The target is a bacterial phytanoyl-CoA dioxygenase.

Target sequence: MSAVDAVAAALYRDGVLEHKQALGRVWAAELAADIDAAGAAAPYACAHGGVGGAQRGYAEIHPEVLRGFVALVDHPWVRAVSAAVLGPDYRIMAVGLDHRSSGSADQPWHRDCPSPRATRRERRLTSLAFDVACVDSAPDTGAFEVVPGSQWESGADFEHEMFPARSEYARYARLAVRPCPRAGDISARSPLAIHRATQNHSDHRARPALVLRMGAPGVGNDGRHAMAVTRTFWLSLPPRVRRHMACPIVGALVPPAHGMAGAPGSMA

Starting minibinder sequence: MLDKEKVLKKLLKLLNIDPKDKEMREKLEKAIEMFQQGAATDELVKYLKDEGFDEDDIVLILSYLYYKKDYDMGE

Computed backbone of the complex, before any changes:
Amino acid sequence: MSAVDAVAAALYRDGVLEHKQALGRVWAAELAADIDAAGAAAPYACAHGGVGGAQRGYAEIHPEVLRGFVALVDHPWVRAVSAAVLGPDYRIMAVGLDHRSSGSADQPWHRDCPSPRATRRERRLTSLAFDVACVDSAPDTGAFEVVPGSQWESGADFEHEMFPARSEYARYARLAVRPCPRAGDISARSPLAIHRATQNHSDHRARPALVLRMGAPGVGNDGRHAMAVTRTFWLSLPPRVRRHMACPIVGALVPPAHGMAGAPGSMA
Amino acid sequence: MLDKEKVLKKLLKLLNIDPKDKEMREKLEKAIEMFQQGAATDELVKYLKDEGFDEDDIVLILSYLYYKKDYDMGE
């Protein structure tokens, strides 16, 4: 079995796979700075998981604002995982930032989108999310939890929806893993794996992360993402990156509309 | 606009609440109405806490309401 086939098998089995130290700490620090700048320019209005004034936001952004975008999407592991699971013509659909300020609350257990027909009928994964750690994560800084194998969960409580019932929460808490990545680690996951970010109990530390979303060609993602590129940026991309970009080319970037950030699948 | 009866039925199921519990149904119906009328998130949280919902319930209720609002408005 090739290393590529082993990666696909692990994602089909577990729904999550880690690559430690995929990118360096200097790159991660630059990414964190670009995320902070993007967030300041377009303050979060995301309502998902926003309880009691807790400062947590997810927002799609344009890749041009990220100096490290090409290094991420052209990373050999990111390319190999995407091709193995989604096929050689996988599409780069979106990048988003996920920011957890001190005092943010637990998310509910969820998946990022309803389970698509290809998954329900053919047991086929049609999309991937790559969570990129910009800082070292600790258990008390809004650590990510994920339930291995849960990308296949179905039943009445998942009638093509994102939120499992409260009756499942004790089981998820018992089965979940908490990776606590270091800056520059990348986690590949199915958006269908049941997961949540936990409360950030820290005094003042934020937990910025980038979410890169990939899709198989021809499956249900069109028009749901706000990512766009300028012609100059598009022409600057290496051809092997450019061929995977699935976004409009525009004359001028308009900040994505964050007030209604609730296209299905926009919840991290 | 949210379909209040459909949303209520789903919330009762998600929260594992007996659908015959009239008091709980009325509390959730009011929360849905407040949300539809544009109540601020802090106001909804305060209402739900005052009515005895725990933090996990509140997070799930609000996350579901915002998801359905965004999905139904889908533009």

Nothing here comes from an experiment: every structure and every effect on binding is a model's prediction.

If Glu55Lys is applied to the binder, binding is predicted to go up. Glu55, on the binder's fourth helix, only grazes the target's Ala105, whereas the lysine makes a hydrogen bond to the target's Gln199. That bond may explain the gain, as may removing a negative charge from a very acidic stretch of the binder. The swap is kept, and this design becomes the running best.

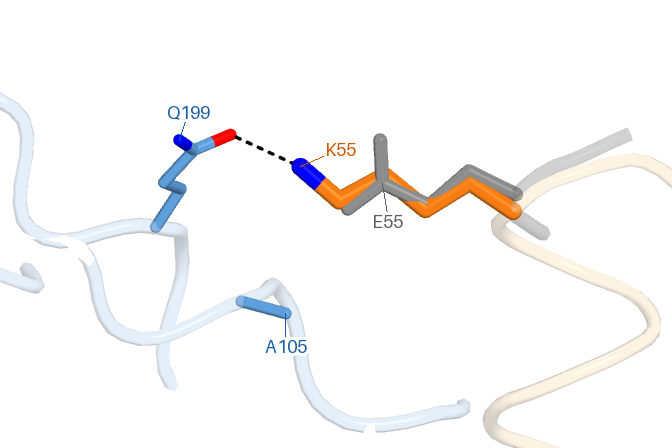
Glu55Lys, with the old side chain in gray, the new one in orange, and target residues Ala105 and Gln199 in blue. The close-ups each come from a single predicted structure, whose polar contacts are dashed; the discussion ignores those that don't recur across predictions.

Consider Lys13Arg with Tyr66Leu. Relative to the running best, predicted affinity is essentially unchanged. On helix 1, the arginine keeps the lysine's contact with the target's Asp157 and its salt bridge to Glu159, adding a hydrogen bond to the backbone of Ala156. On helix 4, Tyr66 rests against the target's Ala263, while leucine just brushes Ala261. Nearby, binder Asp70 gains a contact with target Met260, and binder Tyr67 loses one with target Pro264. Gains and losses may cancel, and neither swap is kept.

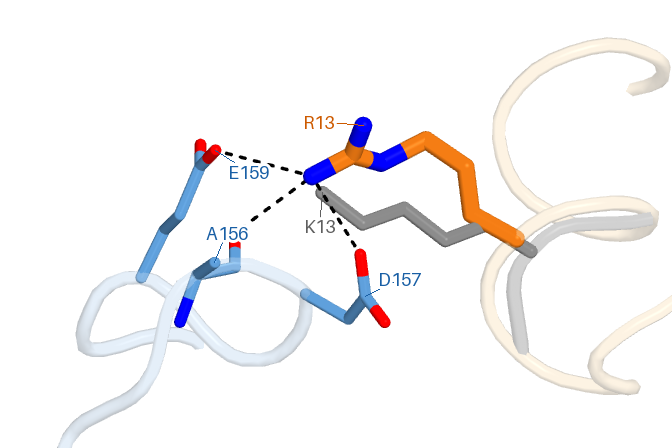
Lys13Arg beside target residues Ala156, Asp157 and Glu159.

The verdict on Val59Ala: predicted affinity improves over the running best. This helix 4 valine sits against the target's Val51 and Pro108, while alanine only skims Asp106 and Pro108. Lighter contact doesn't by itself explain a gain, though a smaller side chain may let the helix settle more comfortably, and alanine favors helices more than valine does. Ala59 carries forward.

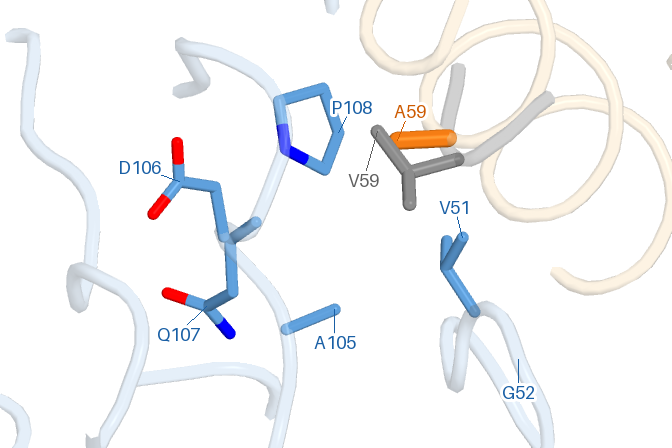
Val59Ala among target residues Val51, Asp106, Gln107 and Pro108.

If Lys55Gly and Tyr67Phe are applied together, modelled binding drops sharply. In this comparison neither lysine nor glycine at 55 holds a lasting contact, and both rings at 67 lie against the target's Met162 and Phe163, so the contacts offer no explanation. Glycine could loosen the start of helix 4, or the tyrosine hydroxyl could matter, but this round can't separate the two. Both swaps are dropped.

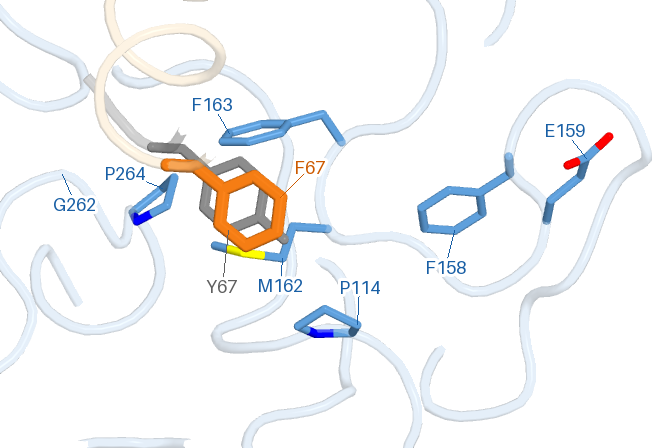
Tyr67Phe with surrounding target residues, including Met162, Phe163 and Pro264.

Consider Tyr66Gln with Asp70Ala, both on helix 4. Computed affinity is about level with the running best. Glutamine gives up the tyrosine's contact with the target's His48. Alanine settles against the target's Gly259, where the aspartate makes only glancing contacts with that residue and its surroundings. Both positions look tolerant, unless the effects offset each other, and the running best stays as it is.

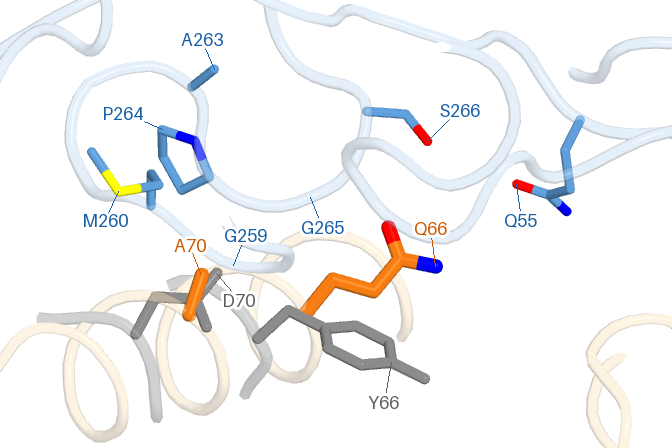
Tyr66Gln and Asp70Ala near target residues Gly259, Met260, Ala263 and Pro264.

The verdict on Lys10Met with Ser63Gly: modelled affinity rises above the running best. On helix 1, methionine forfeits the lysine's salt bridge to the target's Glu161 and finds no regular partner. On helix 4, Ser63 presses against the target's Pro108 and Phe163, while glycine touches them and Val51 only lightly. The binder's Leu14 also loses contact with the target's Ala165.

These losses don't account for an improvement. Glycine might make room for the helix near Pro108, as alanine may at 59, but neither swap can be credited alone. Both carry forward.

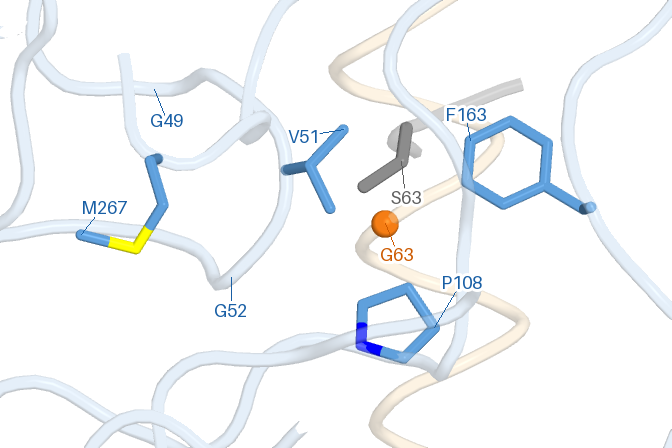
Ser63Gly facing target residues Val51, Pro108 and Phe163.

If Asp54Tyr is applied, binding is expected to fall steeply. Asp54, in the loop before helix 4, forms a salt bridge with the target's Arg166, and the neutral tyrosine makes no consistent contact in its place. Binder Asp56 also loses its salt bridge to target Arg196. A new hydrogen bond from binder Tyr67 to target Glu161 apparently can't make up for the lost charge pairing. Asp54 stays.

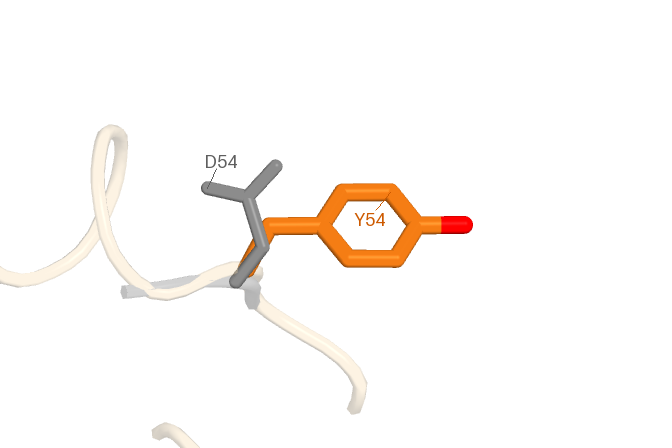
Asp54Tyr, with the old binder laid onto the new pose and no target residue close enough to draw.

Consider Gly74Ala. Against the running best, predicted affinity hardly moves. The position lies in the binder's C-terminal tail, where neither residue engages the target in a sustained way, so an extra methyl group probably has little to act on. The swap is not kept.

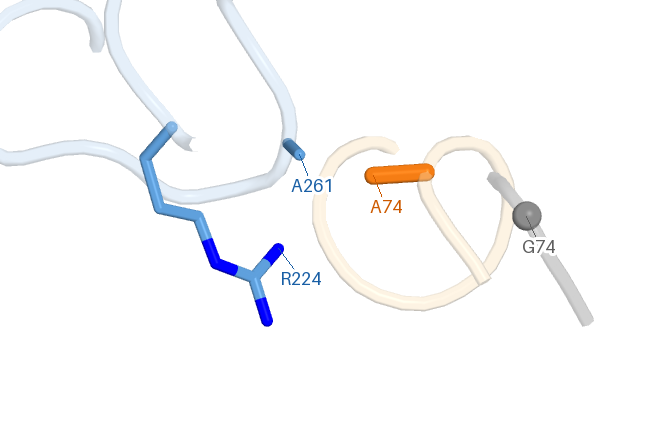
Gly74Ala with target residues Arg224 and Ala261, the old binder laid onto the new pose.

The verdict on Asp56Ile with Leu60Asn: predicted affinity is greatly diminished versus the running best. Although it sits near the target's like-charged Asp106, Asp56 bridges to Arg166 and Arg196 and leans on Tyr169. One turn along helix 4, Leu60 nestles among the target's Pro108, Phe163, Arg166 and Tyr169. The variant can't be placed reliably on the target, so its contacts are unknown. It puts a greasy side chain where charges pair and a polar one in a largely nonpolar pocket, and either could do the damage. Both swaps are discarded.

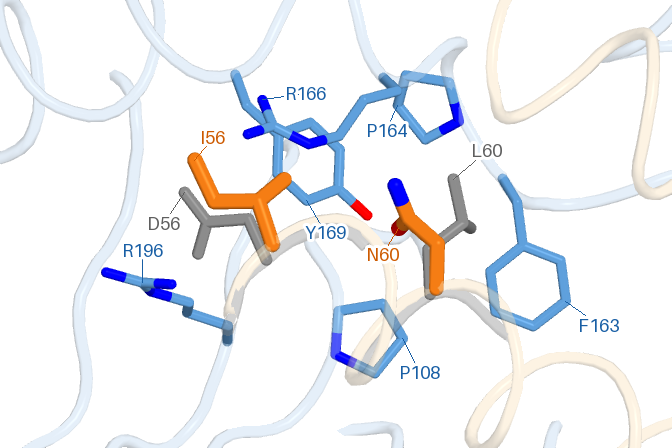
Asp56Ile and Leu60Asn laid onto the earlier design's pose, with target residues Pro108, Phe163, Arg166, Tyr169 and Arg196.

If Tyr67Leu is applied, computed binding goes down a long way. The tyrosine lies across the target's Met162, Phe163 and Pro264, and with leucine there is no trustworthy bound arrangement to inspect. Because this swap comes alone, it points directly at position 67. Being hydrophobic seems insufficient here, and the patch probably suits the reach and flat ring of tyrosine, perhaps its hydroxyl too. Tyr67 stays.

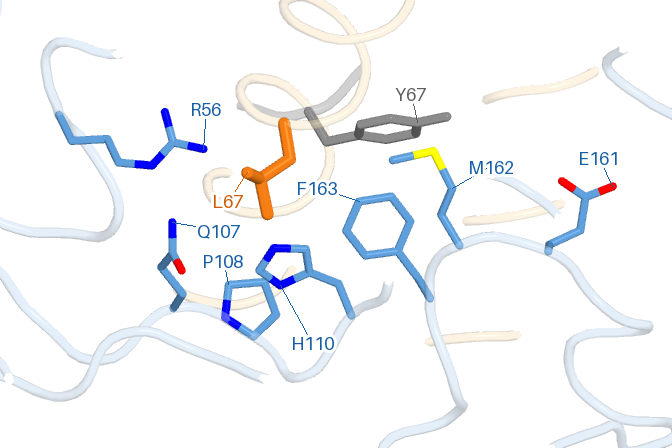
Tyr67Leu with nearby target residues, including Glu161, Met162 and Phe163.

Consider Asp70Ser. Modelled affinity is neither noticeably raised nor lowered. In the running best, Asp70 has no stable partner on the target, and serine merely grazes the target's Ala261. This fits the earlier round with alanine and suggests that the side chain contributes little. The swap is left behind.

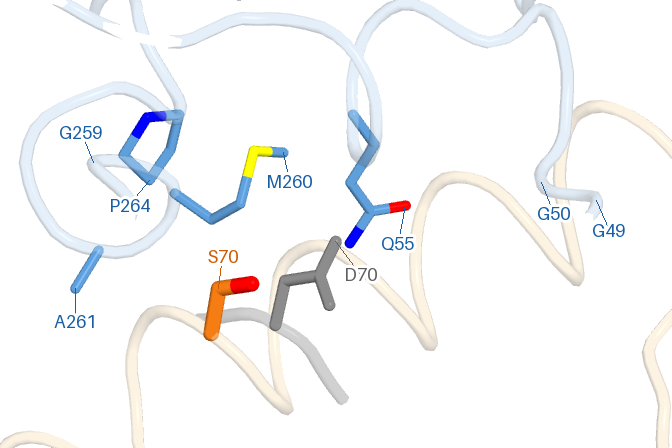
Asp70Ser near target residues Gly259, Met260 and Ala261.

The verdict on Leu60Phe: predicted affinity falls far below the running best. Of leucine's target partners, Pro108, Phe163, Arg166 and Tyr169, phenylalanine keeps only Tyr169. The binder shifts position, and its Asp56 loses the salt bridge to target Arg166. The rigid ring is probably too bulky for the pocket, disturbing the neighboring charge pair as well. Leu60 stays.

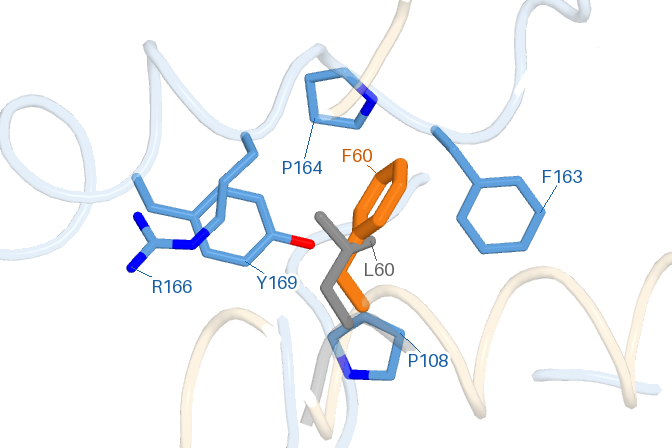
Leu60Phe among target residues Pro108, Phe163, Arg166 and Tyr169.

If Ala59Tyr and Tyr67His are applied, binding is predicted to weaken drastically. In the running best, Ala59 tucks against the target's Pro108, and Tyr67 covers Met162, Phe163 and Pro264. The variant's placement is too uncertain to read contacts from. Tyrosine could crowd position 59, and the smaller, more polar histidine could cover the nonpolar patch poorly, but the blame can't be divided. Neither swap is kept.

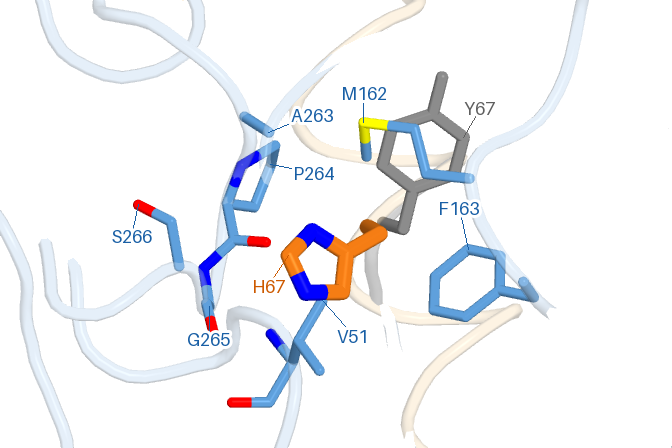
Tyr67His laid onto the earlier design's pose, with target residues Met162, Phe163 and Pro264.

Consider Thr41Ala. Expected affinity remains about that of the running best. Thr41, on helix 3, has no persistent contact, and alanine makes only a faint one with the target's Gly50. The position seems peripheral, and the threonine stays.

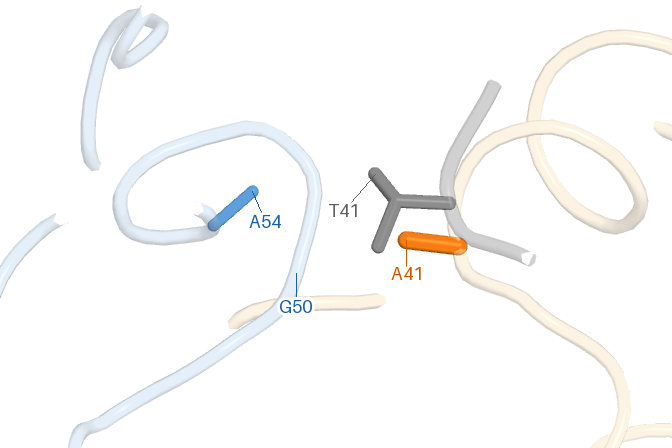
Thr41Ala beside target residues Gly50 and Ala54.

The best design overall comes from round six and carries Lys10Met, Glu55Lys, Val59Ala and Ser63Gly. It is predicted to bind far better than the starting design, and its interface is modelled with confidence.

Final sequence: MLDKEKVLKMLLKLLNIDPKDKEMREKLEKAIEMFQQGAATDELVKYLKDEGFDKDDIALILGYLYYKKDYDMGE

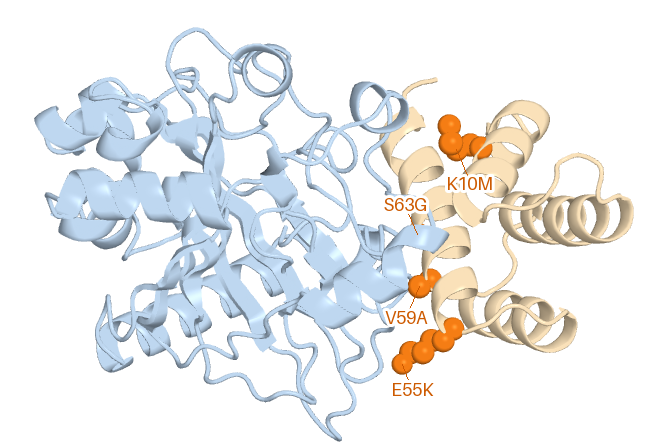
The whole final complex, with the target in pale blue, the binder in pale orange, and the side chains that differ from the start as orange spheres.

The predictions favor an interface carried mainly by the binder's fourth helix and the loop leading into it. Acidic side chains suit binder positions 54, 56 and 57, which all pair with target Arg166, with Asp56 also reaching Arg196. Between them, lysine is preferred to glutamate at 55. Its partner varies, but in the final complex it is the target's Asp106.

Around the target's Phe163, the predictions favor a medium-sized aliphatic residue, leucine, at binder position 60 and tyrosine at 67. The binder's Leu14 and Tyr64 also meet that ring, though no round tests them. Small residues appear to suit 59 and 63, opposite the target's Pro108, with the caveat that Gly63 is only tested alongside Met10. The swaps tried at binder positions 13, 41, 66, 70 and 74 make little predicted difference.

The clearest changes to avoid are trading the acid at 54 for an aromatic ring, enlarging Leu60 to phenylalanine and replacing Tyr67 with leucine. Paired swaps also cast suspicion on glycine at 55, a nonpolar residue at 56, bulk at 59, a polar residue at 60, and phenylalanine or histidine at 67.